# A minibinder for an XRE family transcriptional regulator

The surface this binder covers on its target, an XRE family transcriptional regulator from Betaproteobacteria, includes a largely hydrophobic helical face with charged edges, the extended N-terminus and a loop further along the chain. All structures and binding effects described here are computed, and none is measured.

Target sequence: MFRAPRPAQLPHLHSLLDNIGRNDADLAKFLDISPRTLGSYRSKGQAPRVVMLSLFWESTWGQSAANCDAVNWGRLQFQENAMLKRQVAKLQRQILELEKALAEVDKAANSPIFDVR

Starting binder, 94 residues: SNIPPNVLRSLHVVFPYEEDGEKRAVVLDLFYFENGEVEARMREIPLEDAERYVRELEELGENIIVVDGLSRKENKIFARIMAKIFERLMKARQ

Predicted complex (target, then binder):
């Protein structure tokens, strides 16, 4: 479980915009705001907290965090599968040992000549 | 379980909030399927139900993000942006 950073914990607005590097028209469309509104945020150096969070998750910093959560989930599933595979291999070895032991008992029982034992 | 079949990757985003003394959450479920499609499901539920859902997701090893401190309206706006980002990230992996 990942807790998103609060806006106060984020890089400054201009740092987020520089990291993203998209032109304002494209970024405004992505944010579902007018380019004029985005320009106002640049001029003020401030944006609403939902905009700040949106820019964080669009940045390479947020995208790395999102991929880390997906990678963490895949890692946990892989480790669980590896554990189950080890348990199956252990059980398979135990079955083979029992089959071998049964074959030795059958061999001894079916050998009327004790000259081998 | 509400997780559909043939999901390659999933991401669950939970937005706890309080409105008029009532504790609630927006729940966004994002799915990327074997056929390359992305689906987003959004609902608003009591916080207790969201917390139960989160516990179920944790038991399944699902990916969960919690976004705290936003209003109901802000949660809905950001949920749509998260869905856009998720779709782009999943399709870029192809």
């Amino acid at each position: 479980m990942f807790r998103a950073p609060r806006p106060a914990q984020l890089p400054h607005l201009h740092s987020l915009l520089d990291n993203i590097g998209r032109n304002d028209a494209d970024l405004a469309k992505f944010l579902d705001i007018s380019p004029r509104t985005l320009g106002s945020y640049r001029s003020k150096g401030q944006a609403p907290r939902v905009v700040m969070l949106s820019l964080f998750w669009e940045s390479t910093w947020g995208q790395s965090a999102a991929n880390c959560d997906a990678v963490n989930w895949g890692r946990l599933q892989f480790q669980e599968n590896a554990m189950l595979k080890r348990q199956v291999a252990k059980l398979q070895r135990q079955i083979l040992e029992l089959e071998k032991a049964l074959a030795e008992v059958d061999k001894a029982a079916n050998s009327p000549i004790f000259d081998v034992r | 379980s509400n997780i559909p079949p043939n999901v390659l990757r999933s991401l669950h985003v939970v937005f706890p909030y309080e409105e008029d003394g009532e504790k609630r959450a927006v729940v966004l479920d994002l799915f990327y399927f074997e056929n390359g499609e992305v689906e987003a499901r959004m609902r608003e539920i009591p916080l207790e139900d969201a917390e139960r859902y989160v516990r179920e997701l944790e038991e399944l090893g699902e990916n969960i993000i919690v976004v705290d401190g936003l209003s109901r309206k802000e949660n809905k706006i950001f949920a749509r942006i998260m869905a856009k980002i998720f779709e782009r990230l999943m399709k870029a992996r192809q």

In the starting model, binder helix 2 lays Ile77, Phe78, Ile81, Met82 and Ile85 across target Phe30, Val50, Leu53, Ser54 and Trp57. Binder Ile64 and Val66 form backbone hydrogen bonds with the target's N-terminal segment.

Every replacement is in the binder. Each mutant is built on, and compared with, the best design so far, called the reference. Its replacements carry forward only if it becomes the new reference.

## Mutant 1: p.Arg9Tyr

Problem: Could you tell me whether p.Arg9Tyr improves this binder's predicted affinity?

Solution: No, predicted affinity is steady, and the reference stays. Neither arginine nor tyrosine keeps a lasting target contact from this strand 1 position, which may explain the indifference even though the pose shifts.

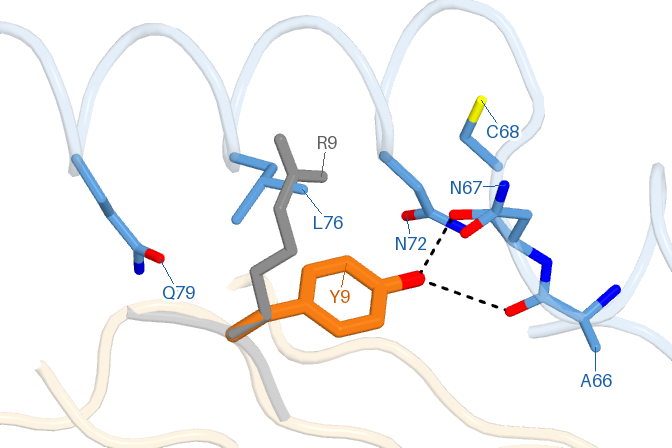
The p.Arg9Tyr site, with the old binder laid onto the new pose, shows the old side chain in gray, the new in orange, and target residues including Asn67, Asn72 and Leu76 in blue. Dashes in these pictures mark polar contacts in a single prediction; some don't hold up in repeat predictions, and the text doesn't count them.

## Mutant 2: p.Asn63Pro

Problem: What happens to binding in the p.Asn63Pro mutant?

Solution: It is predicted to stay put, so the reference stands. The loop asparagine rests against target Trp73, whereas proline, in a shifted pose, meets target Val71. The exchange appears to be an even one.

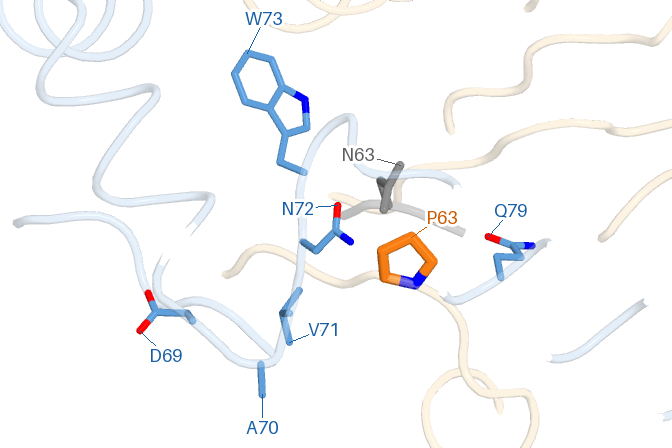
The p.Asn63Pro site is shown near target Val71, Asn72 and Trp73.

## Mutant 3: p.Glu62Tyr

Problem: Would the p.Glu62Tyr mutant be a stronger or a weaker candidate for binding?

Solution: Stronger, by prediction, and it becomes the reference. Glutamate has no steady partner from this loop position, but tyrosine packs against target Asn72, plausibly because its ring offers a broad surface to the amide. Binder Leu8 also gains a backbone hydrogen bond with target Gly74, and binder Arg9 meets target Val71 and Trp73. This hold on the target loop seems to outweigh binder Ile64 leaving target Met1.

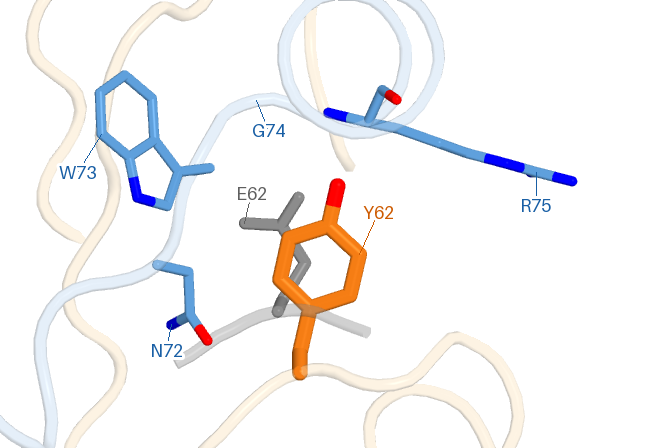
The p.Glu62Tyr site is shown with target Asn72, Trp73, Gly74 and Arg75.

## Mutant 4: p.Glu58Gln

Problem: Is p.Glu58Gln a gain-of-affinity replacement?

Solution: No, computed affinity is essentially unchanged, and the reference stays. Either side chain only grazes target Met1 from binder helix 1, so the charge probably matters little.

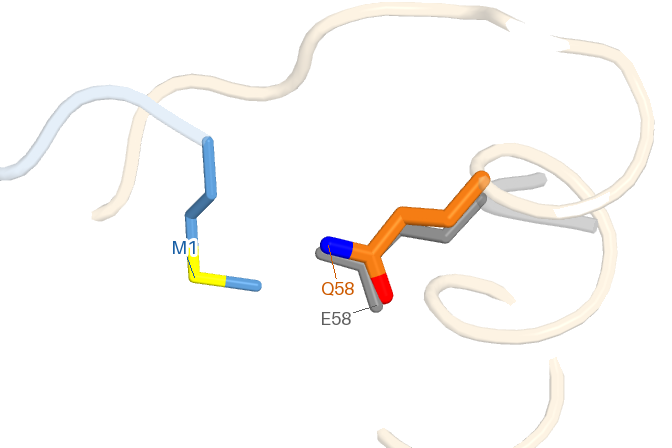
The p.Glu58Gln site is shown beside target Met1.

## Mutant 5: p.Ser10Leu and p.Tyr62Asn

Problem: Does combining p.Ser10Leu with p.Tyr62Asn improve binding?

Solution: No, it makes predicted binding worse, and neither is kept. Binder Ser10 hydrogen-bonds to target Asn72 and binder Tyr62 packs against it, but neither successor holds a steady contact. The pose shifts, and binder Leu8, Arg9 and Leu11 lose contacts with the target loop. Removing the ring is a plausible cause, though the replacements are not tested separately.

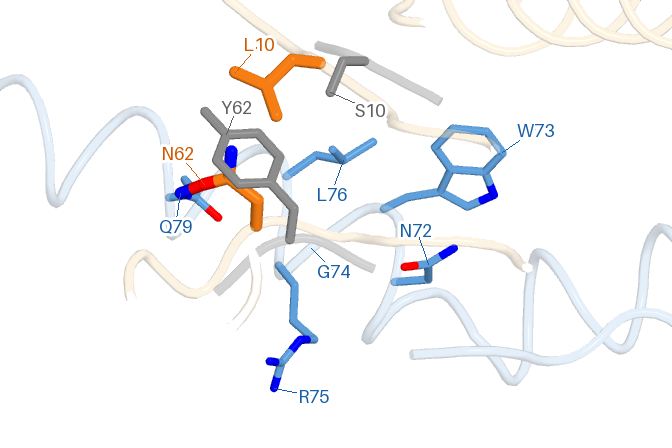
The p.Ser10Leu and p.Tyr62Asn sites are shown with target Asn72 through Leu76 and Gln79.

## Mutant 6: p.Phe78Lys

Problem: Suppose p.Phe78Lys were present. Would this become a poorer binder?

Solution: Yes, a far poorer one by prediction, so the reference stands. Binder Phe78 sits against target Leu53, Ser54 and Trp57. With lysine, the complex cannot be modelled reliably, probably because burying a charge on this mostly nonpolar patch is costly.

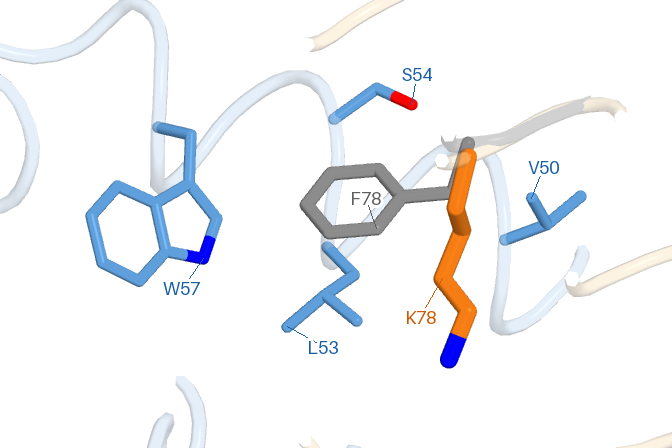
The p.Phe78Lys mutant is laid onto the earlier design's pose, beside target Val50, Leu53, Ser54 and Trp57.

## Mutant 7: p.Ile64Val

Problem: Can you tell me whether p.Ile64Val improves affinity for the target?

Solution: No, predicted affinity is steady, and isoleucine stays. This loop residue hydrogen-bonds to target Phe2 through the backbone, and valine, also β-branched, preserves that bond. Binder Glu58 gains a hydrogen bond to the backbone of target Met1, without evident benefit.

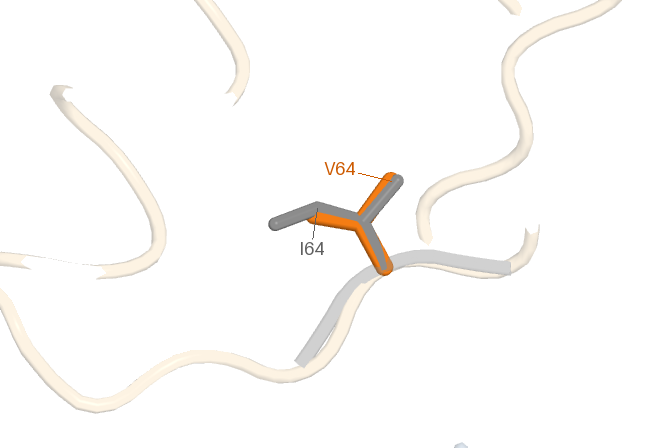
The p.Ile64Val site is shown with no target residue near enough to draw.

## Mutant 8: p.Lys23Leu and p.Tyr62Glu

Problem: What happens to binding with both p.Lys23Leu and p.Tyr62Glu?

Solution: It is expected to go down, and the reference stays. No dependable pose emerges, so new contacts cannot be read. Binder Lys23, in strand 2, has no steady contact to lose, while reversing the tyrosine replacement removes the ring from target Asn72. That reversal is the likelier cause, although the leucine may contribute.

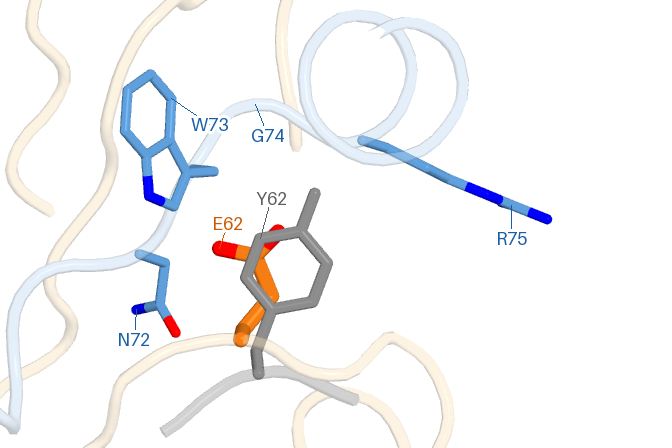
The p.Tyr62Glu site is laid onto the earlier design's pose, near target Asn72 through Arg75.

## Mutant 9: p.Ile64Leu

Problem: Would p.Ile64Leu make a stronger or a weaker candidate?

Solution: Weaker, the prediction suggests, and it is not kept. Leucine retains the backbone bond with target Phe2 and adds packing against target Met1. However, binder Leu8, Arg9 and Ser10 lose contacts with target Gly74, Trp73 and Asn72, respectively. Since valine is tolerated, β-branching here may help the binder engage the N-terminus and the loop together.

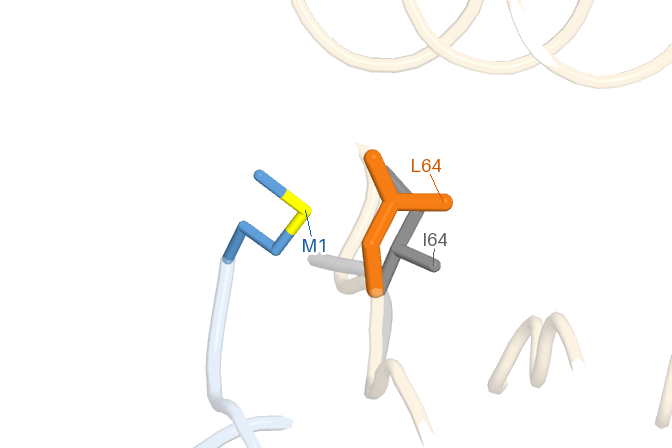
The p.Ile64Leu site is shown beside target Met1.

## Mutant 10: p.Phe78Leu

Problem: Is p.Phe78Leu a gain-of-affinity replacement?

Solution: Yes, predicted affinity improves greatly, and this mutant becomes the reference. Leucine keeps the packing against target Leu53 and Ser54 but gives up target Trp57. Elsewhere, binder Ser10 adds a hydrogen bond to target Asn72, binder Asn63 meets target Asp69, and binder Asp68 forms a salt bridge with target Arg3, while binder Leu70, Lys84 and Arg93 lose contacts. A smaller side chain that, unlike lysine, remains nonpolar may let the whole interface settle better.

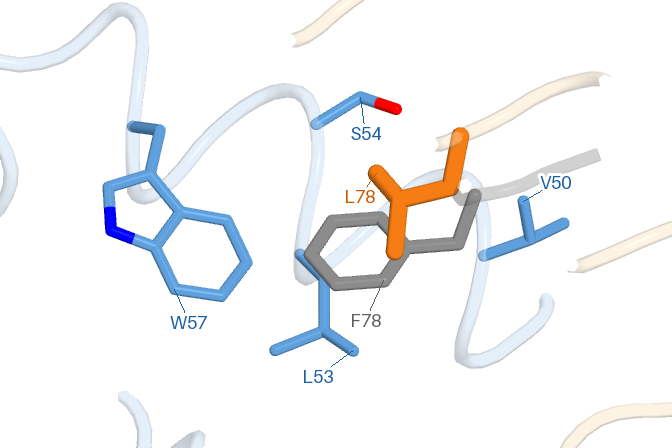
The p.Phe78Leu site is shown with target Val50, Leu53, Ser54 and Trp57.

## Mutant 11: p.Arg24Leu

Problem: Does p.Arg24Leu improve binding to the target?

Solution: No, it is computed to be roughly neutral, and the reference stands. Neither residue engages the target from this strand 2 position, presumably leaving little to gain or lose.

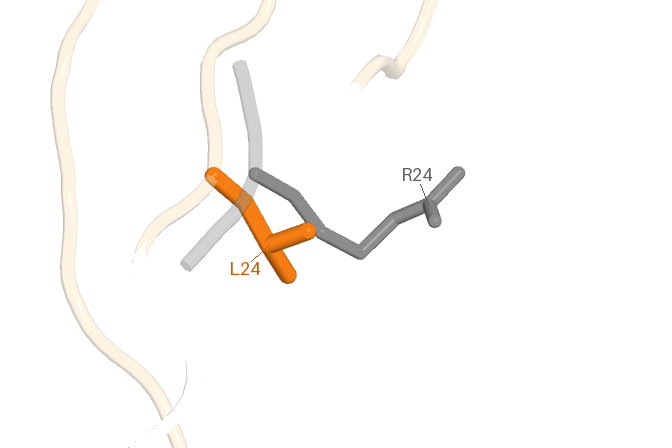
The p.Arg24Leu site is shown with no target residue within drawing range.

## Mutant 12: p.Arg9Ile and p.Leu89Ser

Problem: Suppose p.Arg9Ile and p.Leu89Ser were present. Would this become a poorer binder?

Solution: Yes, a poorer one in the model, so neither is kept. Binder position 9 trades target Trp73 for Asn72, and serine in helix 2 loses leucine's packing against target Asn67. Binder Leu8 and Ser10 lose hydrogen bonds to the target loop, and contacts regained by binder Ile64, Leu70 and Lys84 apparently do not compensate. Either replacement could be responsible.

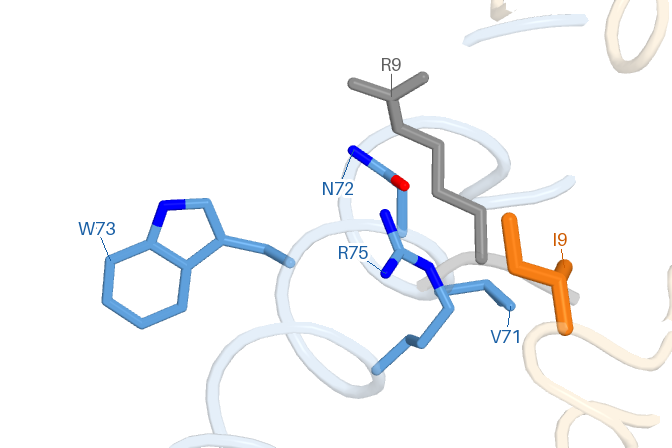
The p.Arg9Ile site is shown with target Val71, Asn72, Trp73 and Arg75.

## Mutant 13: p.Leu11Val and p.Leu78Lys

Problem: Could you tell me whether p.Leu11Val with p.Leu78Lys improves affinity?

Solution: No, predicted affinity drops sharply, and the reference stays. In the reference, binder Leu11 in strand 1 contacts target Ala70 and Val71, and binder Leu78 contacts target Leu53 and Ser54. The mutant has no trustworthy pose. Lysine at position 78 has a similar effect alone, making buried charge the leading suspect and leaving valine's effect unknown.

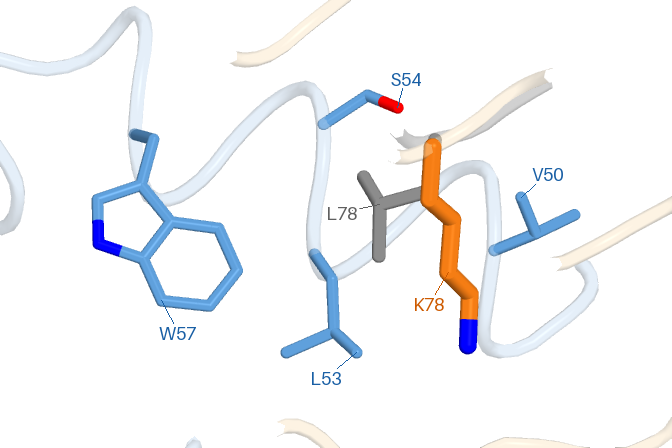
The p.Leu78Lys site is laid onto the earlier design's pose, beside target Val50, Leu53, Ser54 and Trp57.

## Mutant 14: p.Glu74Phe

Problem: What happens to binding in the p.Glu74Phe mutant?

Solution: It is predicted to fall steeply, so glutamate stays. Binder Glu74, in helix 2, rests against target Val50, and with phenylalanine the binder cannot be placed confidently. The ring may be too bulky, or an acid may suit nearby target Arg49, although their salt bridge in the starting design is absent from this reference.

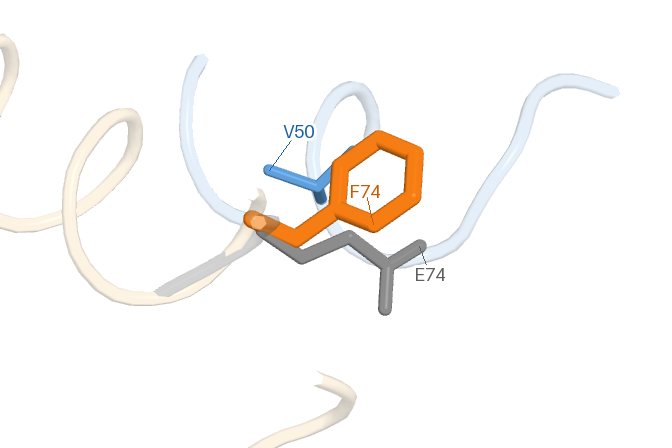
The p.Glu74Phe mutant is laid onto the earlier design's pose, beside target Val50.

## Mutant 15: p.Val67Ala and p.Leu89Arg

Problem: Would p.Val67Ala with p.Leu89Arg make a stronger or a weaker candidate?

Solution: Stronger, by prediction, and both enter the reference. In strand 4, alanine only brushes target Ala4, against which valine packs. Arginine exchanges leucine's contact with target Asn67 for packing against target Gln63 and hydrogen bonds to the backbone of target Trp57, Glu58 and Ser59, a natural role for a long hydrogen-bond donor. Binder Glu74 regains its salt bridge with target Arg49, and binder Leu70 returns to target Leu53, while binder Asp68 and Ile81 lose contacts. Neither replacement can be credited alone.

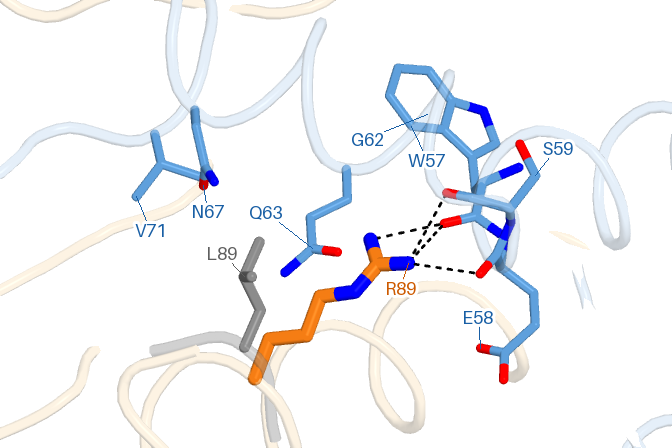
The p.Leu89Arg site is shown near target Trp57, Glu58, Ser59, Gln63 and Asn67.

## Mutant 16: p.Ser10Met and p.Leu70Phe

Problem: Is p.Ser10Met with p.Leu70Phe a gain-of-affinity combination?

Solution: No, it greatly reduces predicted affinity, and the reference stands. Methionine packs against target Asn72 and Leu76 but keeps only part of serine's hydrogen bonding. Phenylalanine, in a binder loop, retains target Arg49 and Leu53 and adds Pro7. The pose shifts: binder Tyr62 and Asn63 gain contacts, but binder Asp68, Leu78 and Phe86 part from target Arg3, Ser54 and Trp57, respectively. Extra bulk at either site may unseat the binder.

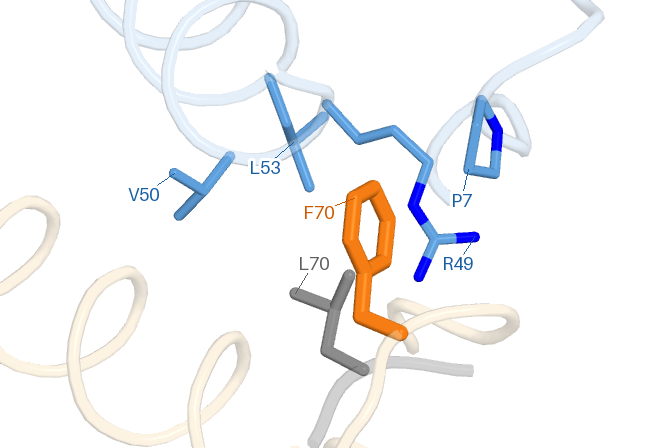
The p.Leu70Phe site is shown with target Pro7, Arg49, Val50 and Leu53.

## Mutant 17: p.Arg89Ala

Problem: Does p.Arg89Ala improve binding to the target?

Solution: No, it is predicted to be roughly neutral, and arginine stays. Alanine loses the hydrogen bonds to the target backbone and hardly reaches target Gln63, while binder Ile81 leaves target Phe30. Arginine's bonds therefore seem dispensable, so mutant 15 may owe more to p.Val67Ala or to the removal of binder Leu89.

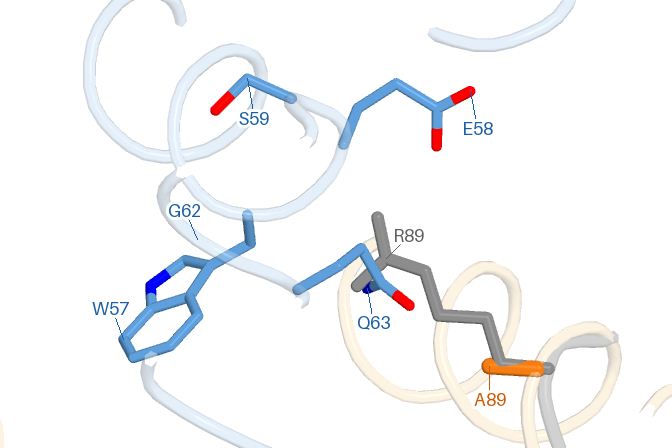
The p.Arg89Ala site is shown near target Trp57, Glu58, Ser59 and Gln63.

## Mutant 18: p.Leu11Thr and p.Val66Met

Problem: Suppose p.Leu11Thr and p.Val66Met were present. Would this become a poorer binder?

Solution: No, it is modelled as about equally good, and the reference stays. Threonine loses leucine's contact with target Ala70. Methionine, like valine, packs against target Met1 and pairs with the backbone of target Phe2 and Ala4, which may explain the tolerance. Binder Glu58 and Ile64 gain packing against target Met1, while binder Asp68 loses its salt bridge with target Arg3.

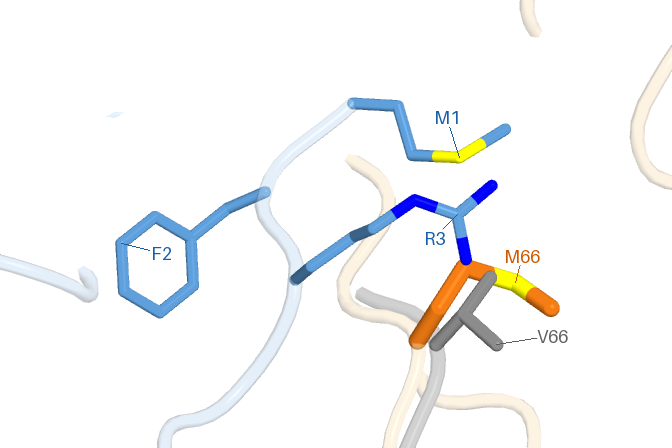
The p.Val66Met site is shown with target Met1, Phe2 and Arg3.

## Mutant 19: p.Ser10Thr and p.Glu58Ser

Problem: Can you tell me whether p.Ser10Thr with p.Glu58Ser improves affinity?

Solution: No, predicted affinity is steady, and neither is kept. Threonine loses serine's hydrogen bonds to target Asn72, and binder position 58 gives up its glancing contact with target Met1, against which binder Ile64 now packs. The bonds from binder Ser10 thus appear nonessential, or their loss is offset.

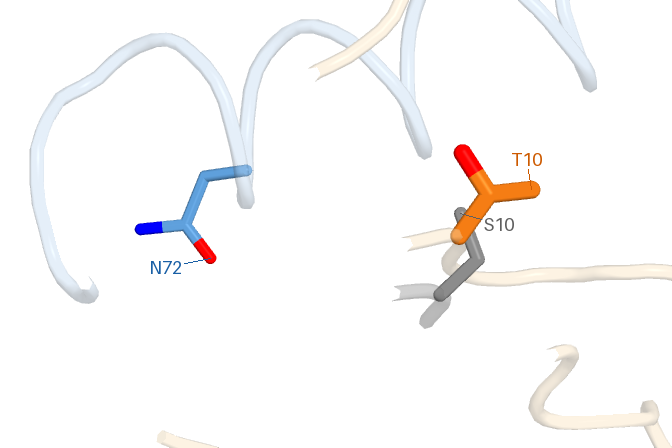
The p.Ser10Thr site is shown beside target Asn72.

## The final design

The best design is mutant 15, carrying p.Glu62Tyr, p.Val67Ala, p.Phe78Leu and p.Leu89Arg. It is predicted to bind far better than the start, and its interface is modelled with confidence.

Final sequence: SNIPPNVLRSLHVVFPYEEDGEKRAVVLDLFYFENGEVEARMREIPLEDAERYVRELEELGYNIIVADGLSRKENKILARIMAKIFERRMKARQ

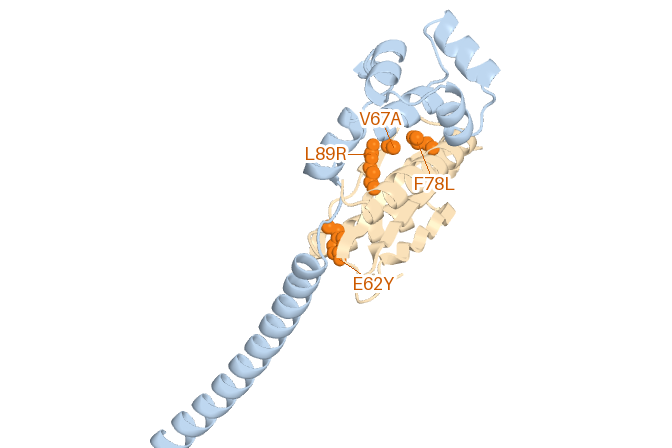
The final complex shows the target in pale blue, the binder in pale orange, and side chains that differ from the start as orange spheres.

## What this target wants from a binder

On the helical face, the predictions favor nonpolar side chains at binder positions 77, 78, 81, 82, 85 and 86, covering target Phe30, Val50, Leu53, Ser54 and Trp57. Leucine suits position 78 much better than phenylalanine. Around that core, binder Asp68, Glu74, Arg80 and Arg88 pair with target Arg3, Arg49, Asp32 and Glu58, respectively, though only position 74 is tested.

At the target's N-terminus, they favor backbone pairing through binder positions 64 and 66, with β-branched isoleucine or valine at 64. At the target loop, they favor tyrosine at binder position 62, against target Asn72. Binder Ala67 and Arg89 are favored as a pair, although alanine serves about as well at 89.

The predictions argue against lysine at binder position 78, phenylalanine at 74, leucine at 64, and methionine at 10 combined with phenylalanine at 70. They favor side chains that let the whole interface fit, since a local contact gained can come with losses elsewhere.